# Changing a minibinder against a type III secretion protein

The target is a type III secretion protein from Pseudomonadota.

Target sequence: MPDSRLTLSTLLSLKKRRERRIRREITRLDREGDELNQRKQQLLQAHQQLWQQWRESSGQEQTLTPQQWKLYRAQLAGYYQQDHALQSQVAVTDNMFSRLQMEKDDQHLLLRQVLMEQEKLNILME

Starting binder: SEEAEERSLENFLGLVEQLVERPRDDDGEPVYVVDYDKVFEFHFTHSPLRAALSEILSEEEALEEVARRMRGFVRLLR

Predicted complex (target, then binder):
């Protein structure tokens, strides 16, 4: 009886340490998720600013000389390339966020399991 | 890849050139008539980011957001 209770108390202590480790990991993953959200908002704002600059560089209908057309075509290439770079960075950020969410979901499952194991030990110790 | 990005750029510019008229002016010199609204609308309509916004928002909300951004552009034009 006393040795049984001491053994269960030691096992409960080990489960509580595992719980604390899992909770710290979830907190870390939450902070990383916030950073990715902030990065995505910065990228979307940069994208909106790029479209504003593109629109500002355009007028309505214009008649261009061949030289002016060459300059406009080069400007379009620049805007197109910057737009694609931002779209790529948004896609990368979205992929990182999806992976992070999956890792967080895994940690929440581990947390629920260790809490159930603690509950069983508490019942046994009554 | 850089090769895929270069092909994509050249494809885009080629499509824009199809939107451009090439008449002659009063002196008989070739000129390029560009409708900047059509060029911008063409790019925006086919942008992958528009599709991503539509997945988060309803189609009507996505189009209104686009319209708001375009109205902002017009205000900054001058």
């Amino acid at each position: 009886m006393p040795d049984s209770r001491l053994t269960l108390s030691t096992l409960l202590s080990l489960k509580k340490r595992r719980e604390r480790r899992i909770r710290r990991e979830i907190t870390r993953l939450d902070r990383e998720g916030d950073e990715l959200n902030q990065r995505k908002q910065q990228l979307l704002q940069a994208h909106q600013q790029l479209w504003q600059q593109w629109r500002e560089s355009s007028g309505q209908e214009q008649t261009l000389t061949p030289q002016q057309w060459k300059l406009y075509r080069a400007q379009l290439a620049g805007y197109y390339q910057q737009d694609h770079a931002l779209q790529s960075q948004v896609a990368v950020t979205d992929n990182m966020f999806s992976r992070l969410q999956m890792e967080k979901d895994d940690q929440h499952l581990l947390l629920r399991q260790v809490l159930m194991e603690q509950e069983k030990l508490n019942i046994l110790m009554e | 890849s850089e090769e895929a990005e270069e092909r994509s750029l050249e494809n885009f510019l080629g499509l824009v050139e199809q939107l451009v008229e090439r008449p002659r002016d009063d002196d008989g010199e070739p000129v390029y008539v560009v409708d900047y609204d059509k060029v911008f609308e063409f790019h925006f309509t086919h942008s992958p980011l528009r599709a991503a916004l539509s997945e988060i928002l309803s189609e009507e909300e996505a189009l209104e957001e686009v319209a708001r951004r375009m109205r902002g552009f017009v205000r900054l034009l001058r």

All structures and binding outcomes here were computed by a model, and none was measured experimentally.

Step 1. With V31D, Y32E and F40S, the binder came out far behind the starting design in the prediction. The model could not place it reliably. Binder Val31 had rested on target Thr63, Tyr32 on Pro66 and Trp69, and Phe40 on Trp51, Trp54 and Arg55. Two acids and a small serine probably covered these largely nonpolar surfaces poorly, though no single change could be blamed. The starting design remained the parent, the best so far and the base for the next step.

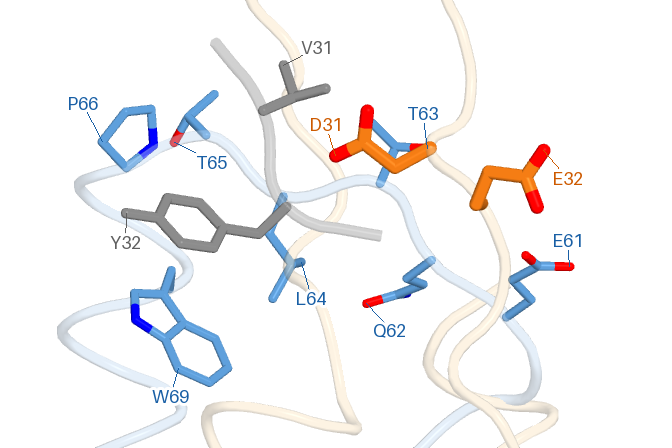
Y32E and V31D laid onto the parent's pose near target Thr63, Pro66 and Trp69, with old side chains gray, new ones orange and target residues blue. Throughout, dashed lines are the polar contacts of just the one model drawn; a bond that most other predictions lack is treated as absent in the text.

Step 2. V34A alone was predicted to bind far worse and was dropped. Val34, on the binder's strand, had made a backbone hydrogen bond with target Gln62 while its side chain nestled against Leu64, Trp69 and Tyr72. Alanine can make the same backbone bond, yet no dependable pose emerged, suggesting that valine's nonpolar bulk and preference for strands helped anchor this segment.

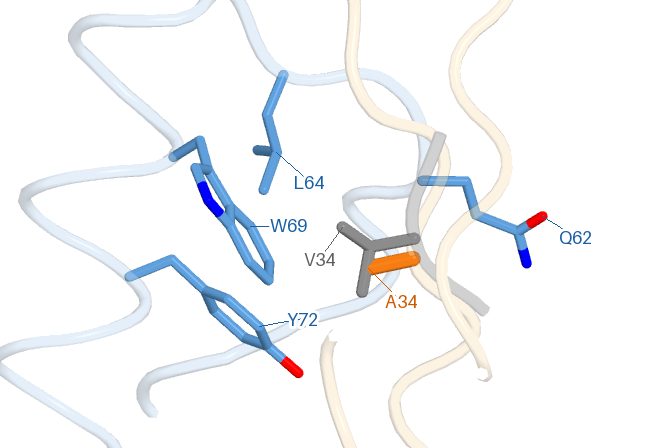
V34A beside target Gln62, Leu64, Trp69 and Tyr72.

Step 3. L13V with Y32F underperformed in silico, so the parent stayed. On the binder's first helix, Val13 still touched target Arg73, and Val16 gained Leu76. Phe32 kept tyrosine's backbone bond to target Leu64 and its packing on Pro66 and Trp69. These contacts did not explain the decline, although valine generally suits a helix less well than leucine.

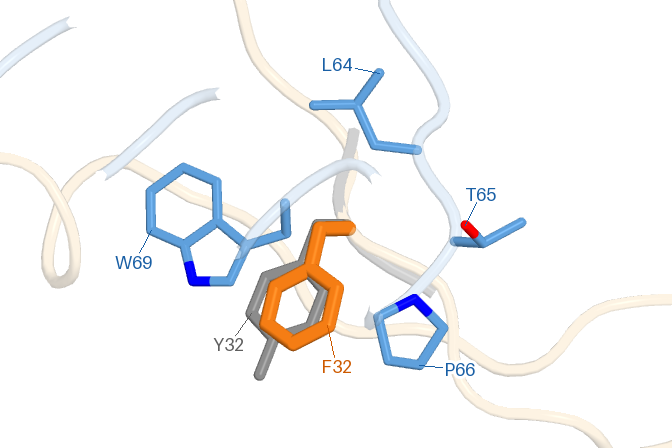
Y32F beside target Leu64, Pro66 and Trp69.

Step 4. L9F and S47W left the prediction about level and were not kept. Binder Phe9 retained leucine's contacts with target Ala77 and Tyr80 but lost Gln81. On the second helix, Trp47 gave up serine's hydrogen bond to target Gln87, bonded to Asp83 and lay against both residues and His47. The binder shifted its pose, and the larger rings brought no net benefit.

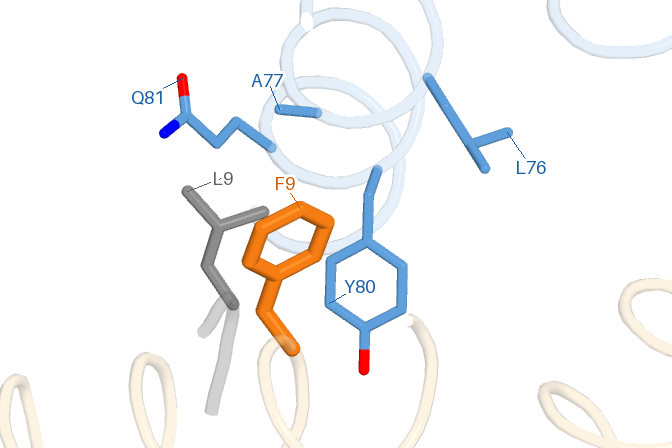
L9F near target Ala77, Tyr80 and Gln81.

Step 5. The combination of D37P, F44L and L76M was predicted to bind about as well as the parent, which stayed. Binder Pro37 settled against target Gly59 and Gln60, where aspartate had only brushed Gly59. Leu44 took over phenylalanine's contact with target Trp51, suggesting that a nonpolar side chain without a ring could serve. Binder Met76 lost leucine's faint contact with target Glu56, and binder Asp35 came near the like-charged Glu61.

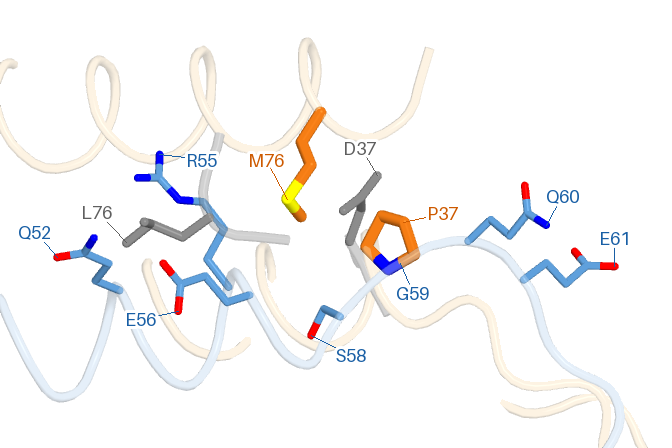
D37P and L76M with target Glu56, Gly59 and Gln60.

Step 6. L9Y, H43F and L77Y together came out behind in the prediction and were discarded. Binder Phe43 kept histidine's packing on target Trp54, Tyr80 and Asp83 and added Trp51, but lost the hydrogen bond to Asp83. Tyr9 lost target Gln81 and gained a backbone hydrogen bond to Tyr80, while position 77 stayed off the interface. Binder Leu13 also left target Arg73. The bulkier rings may have unsettled the fit, but their effects were not separated.

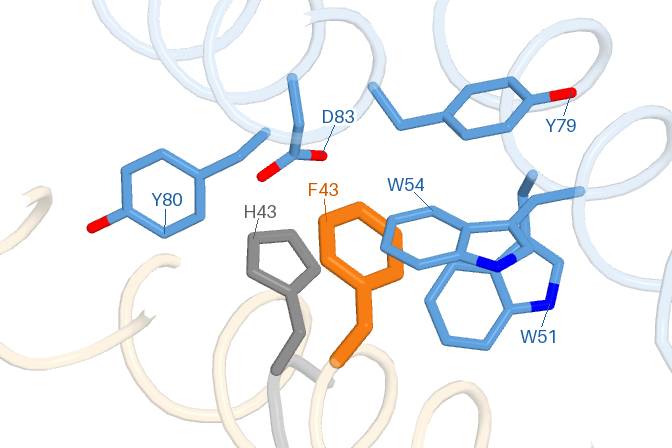
H43F among target Trp51, Trp54, Tyr80 and Asp83.

Step 7. V16L with F40Y made little difference in silico and was set aside. Binder Leu16 reached target Trp69, which valine had only grazed. Tyr40 held on to target Trp51 but lost phenylalanine's contacts with Trp54 and Arg55. A gain on one helix may have offset a loss on the other.

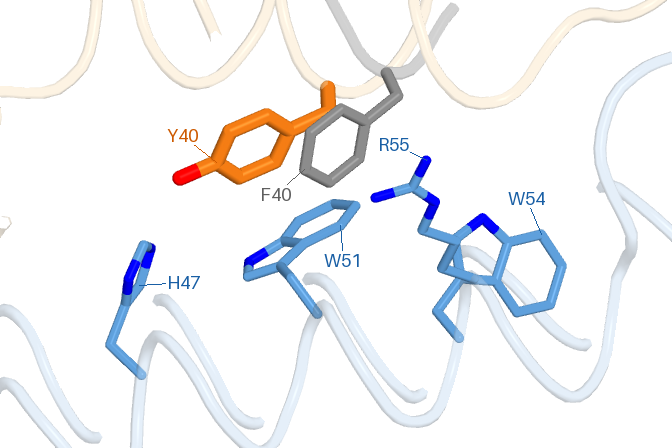
F40Y near target Trp51, Trp54 and Arg55.

Step 8. The single change E5F outperformed the parent in silico and took its place. Glu5, early in the binder's first helix, had made no lasting contact, whereas phenylalanine lay against target Tyr80, Gln81 and His84. A flat, nonpolar ring suits such aromatic neighbours, and the added packing probably explained the gain. It came even though binder Leu9 lost target Gln81, Tyr36 stopped packing on Gln62 and Phe40 lost Trp51.

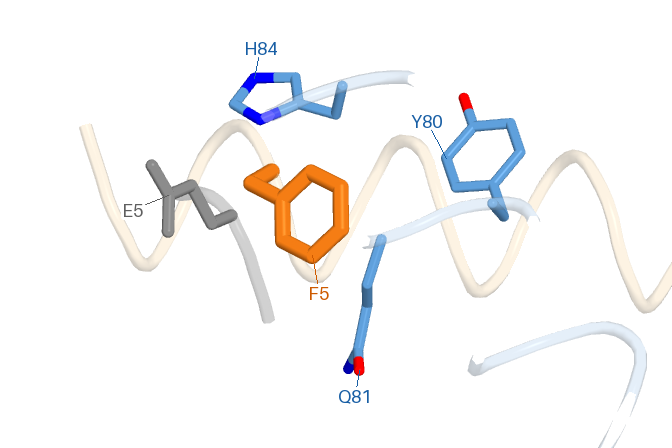
E5F beside target Tyr80, Gln81 and His84.

Step 9. S8G, Y32F and H43A were together predicted to bind better, and all were carried forward. Binder Gly8 hydrogen-bonded to target Tyr80 through the backbone, needing no serine hydroxyl. Phe32 preserved tyrosine's contacts with target Leu64, Pro66 and Trp69. Ala43 touched target Trp51 and Trp54, where histidine had touched Trp54 and Asp83. Smaller side chains may have let the helices sit closer to the target's rings, though no change could be credited alone.

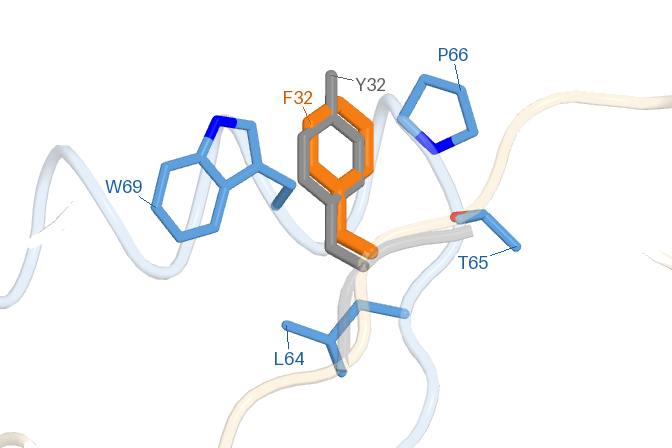
Y32F with target Leu64, Thr65, Pro66 and Trp69.

Step 10. G28D ran about even with the parent in the prediction and was not adopted. Neither glycine nor aspartate at this binder loop position made steady contact with the target. Elsewhere, binder Glu10 formed a salt bridge with target Arg73, to no evident advantage.

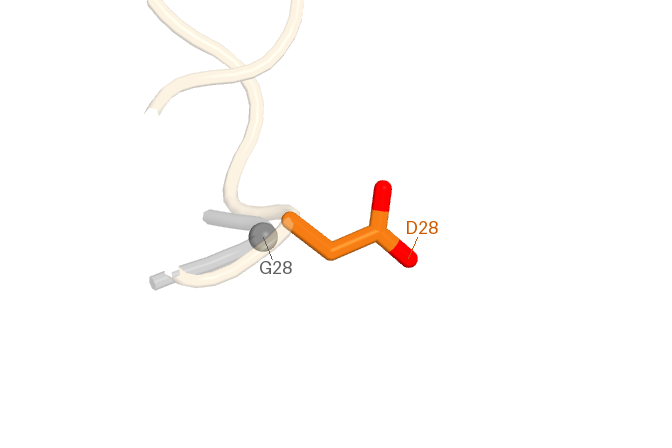
G28D, with no target residue close enough to be drawn.

Step 11. F40L with F44R was predicted to bind worse, leaving the parent in place. Binder Leu40 kept target Trp54 and Arg55 but lost Trp51. Arg44 still touched Trp51, though now with a charged side chain, and binder Phe12 lost target Trp54. Removing both rings probably left the tryptophans less well covered, which a new hydrogen bond from binder Ser47 to target Asp83 did not make up for.

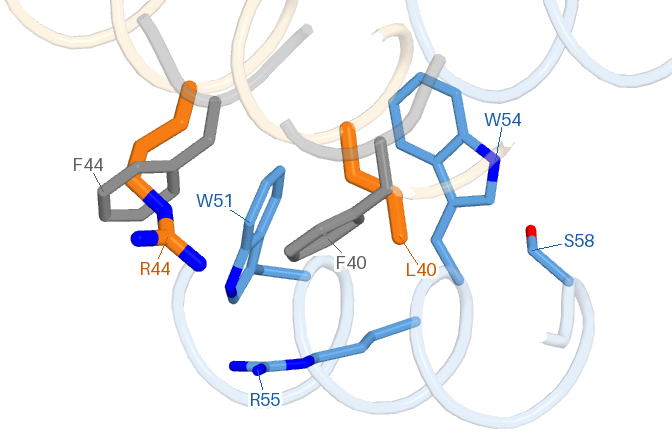
F40L and F44R beside target Trp51, Trp54 and Arg55.

Step 12. The variant carrying G28D, Y36P and P48E came out ahead in the prediction and became the parent. Binder Tyr36 had contacted target Ser58, Gly59, Gln62 and Tyr72; proline instead met Arg55, Ser58, Gln60 and Glu61. Its rigid ring may have steadied the start of the second helix against this target loop. Glu48 only grazed target His47, and proline there had been similarly peripheral. Asp28 remained clear of the target and had been neutral alone, pointing to the other two changes.

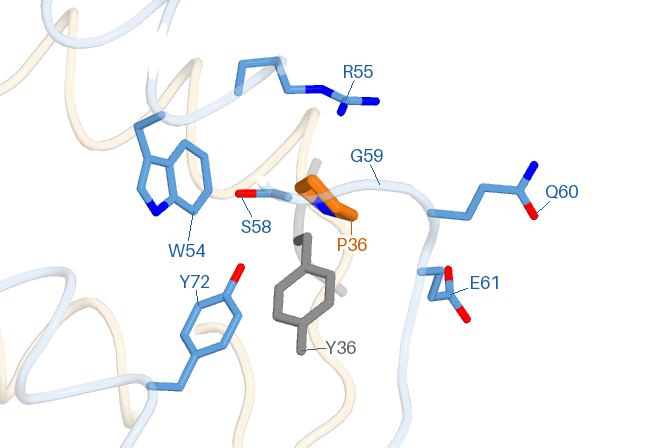
Y36P near target Arg55, Ser58, Gln60, Glu61 and Tyr72.

Step 13. F5L, F32V and V39D underperformed by a wide margin in silico and were dropped. No reliable pose remained. In the parent, binder Phe5 had covered target Tyr80, Gln81 and His84, Phe32 had covered Thr65, Pro66 and Trp69, and Val39 had lain against Trp54 and Leu76. Burying a charge at position 39 would plausibly be costly, but two rings disappeared at the same time.

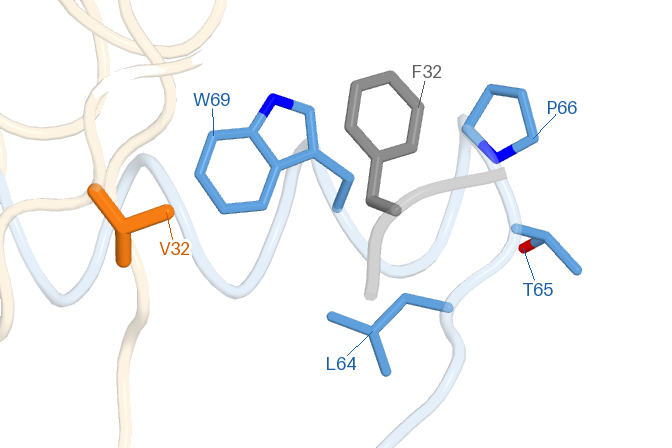
F32V laid onto the parent's pose beside target Thr65, Pro66 and Trp69.

Step 14. With F5L, L13Q and V39S, predicted binding was far worse, and the parent stayed. Again the model found no convincing placement. Binder Leu13 had packed against target Arg73, Leu76 and Ala77, and Val39 also touched Leu76, so the polar replacements probably weakened a shared nonpolar patch. Since this step and the previous one both removed Phe5 and Val39, neither isolated their roles.

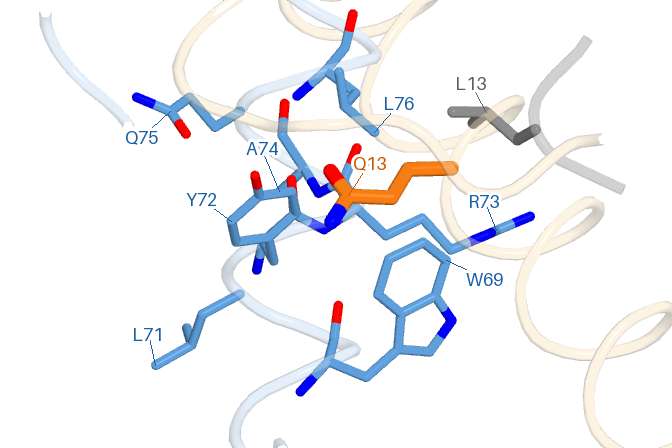
L13Q laid onto the parent's pose near target Trp69, Arg73 and Leu76.

Step 15. H46I was essentially neutral in silico and was not kept. His46, on the binder's second helix, had only skimmed target Tyr80, and isoleucine made no lasting contact, so its nonpolar surface apparently found nothing to cover. Binder Phe12 gained target Leu76, while Glu10 lost its salt bridge to Arg73.

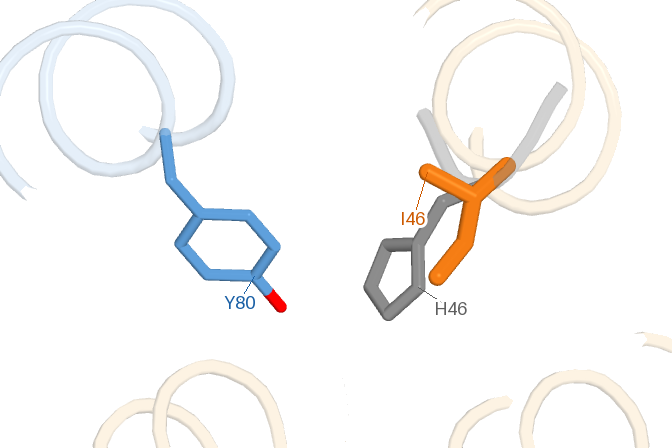
H46I near target Tyr80.

Step 16. V34E, P36M and D37R fell far behind the parent in the prediction and were discarded. The complex had no trustworthy pose. Glutamate brought a charge to binder Val34's place against target Leu64, Trp69 and Tyr72. Methionine removed Pro36's rigidity, and arginine put a positive charge where Asp37 had paired with target Arg55. Given the result of V34A, losing valine may have been enough by itself.

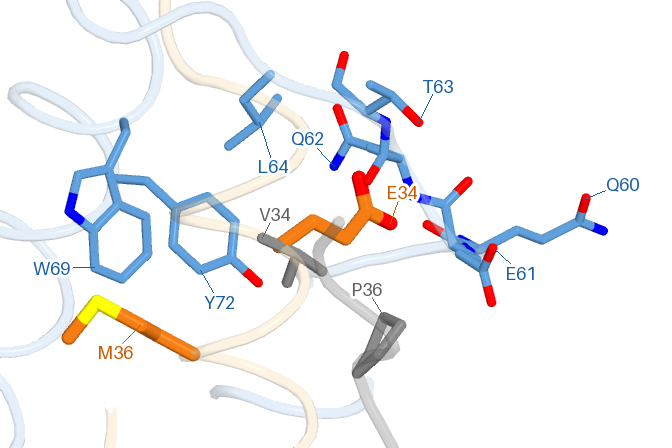
P36M and V34E laid onto the parent's pose near target Gln60, Leu64, Trp69 and Tyr72.

Step 17. E17L was predicted to bind much like the parent, which was retained. Binder Glu17 had both touched and hydrogen-bonded to target Trp69, whereas leucine only touched it. The hydrogen bond therefore seemed dispensable, at least with a nonpolar replacement, as did binder Glu10's salt bridge to target Arg73, which also vanished.

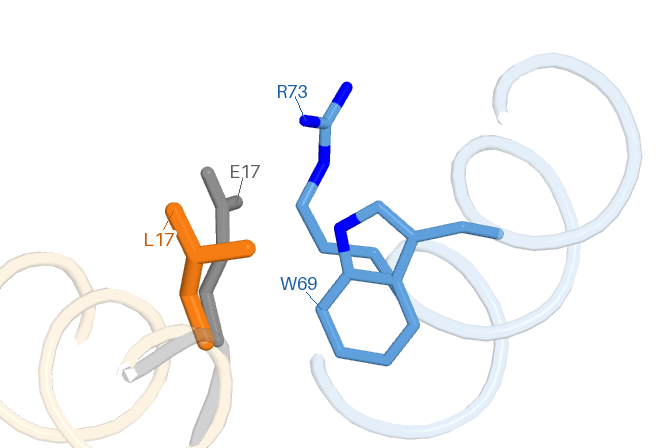
E17L beside target Trp69 and Arg73.

Step 18. D26E with D37G outperformed the parent in silico, and both were kept. Binder loop position 26 stayed away from the target. Gly37 gave up aspartate's salt bridge with target Arg55 and only brushed Gly59. Meanwhile, binder Pro36 moved from target Arg55 to Gly59, Phe12 moved from Trp51 to Trp54, and Ala43 gained Trp54. Glycine may have allowed the helix to resettle, but the two changes were not tested separately.

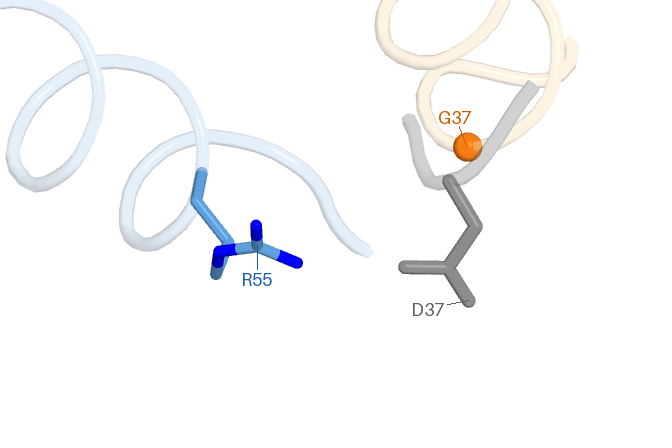
D37G near target Arg55.

The design from step 18 was the best overall and was predicted to bind far better than the start. It carried E5F, S8G, D26E, G28D, Y32F, Y36P, D37G, H43A and P48E.

Final binder: SEEAFERGLENFLGLVEQLVERPRDEDDEPVFVVDPGKVFEFAFTHSELRAALSEILSEEEALEEVARRMRGFVRLLR

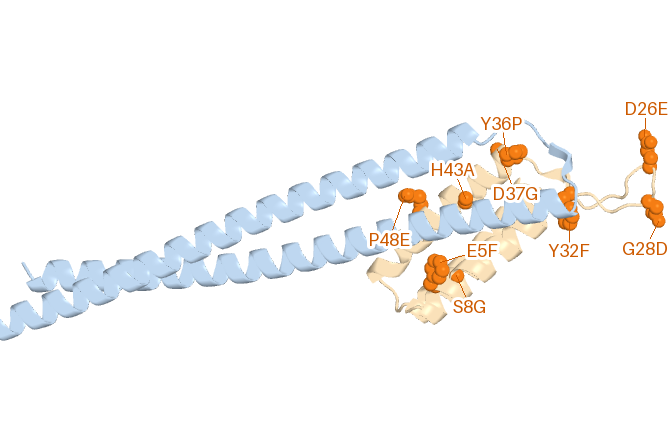
The whole final complex, with the target pale blue, the binder pale orange and side chains that differ from the start as orange spheres.

Against this target, the predictions favored nonpolar side chains covering its aromatic residues, together with a strand paired to the backbone of target Gln62 and Leu64. On that binder strand, they favored valine at 34, against target Leu64, Trp69 and Tyr72, and an aromatic ring at 32, over Pro66 and Trp69. On the first helix, they favored phenylalanine at 5, against target Tyr80, Gln81 and His84. These preferences were clearest at 5 and 34, where single changes moved the outcome.

The remaining preferences rested on combined changes or retained contacts. Binder Leu9, Phe12, Leu13 and Val39 supplied nonpolar packing across target Trp54 and the face running from Arg73 to Tyr80. Target Trp51 and Trp54 appeared best served by a ring at binder position 40, a nonpolar residue at 44 and a small one at 43. Glycine at 8 suited the approach to target Tyr80, while proline at 36 and glycine at 37 suited the loop around Gly59.

The predictions argued against shrinking binder Val34, and against combinations that put charged or polar side chains at 13, 31, 32, 34, 39 or 44, or serine at 40. Extra bulk at 9 and 47 brought no gain, and salt bridges to target Arg55 and Arg73 could be lost without a predicted penalty. What the predictions favored most consistently was close nonpolar packing, with each side chain sized to its site.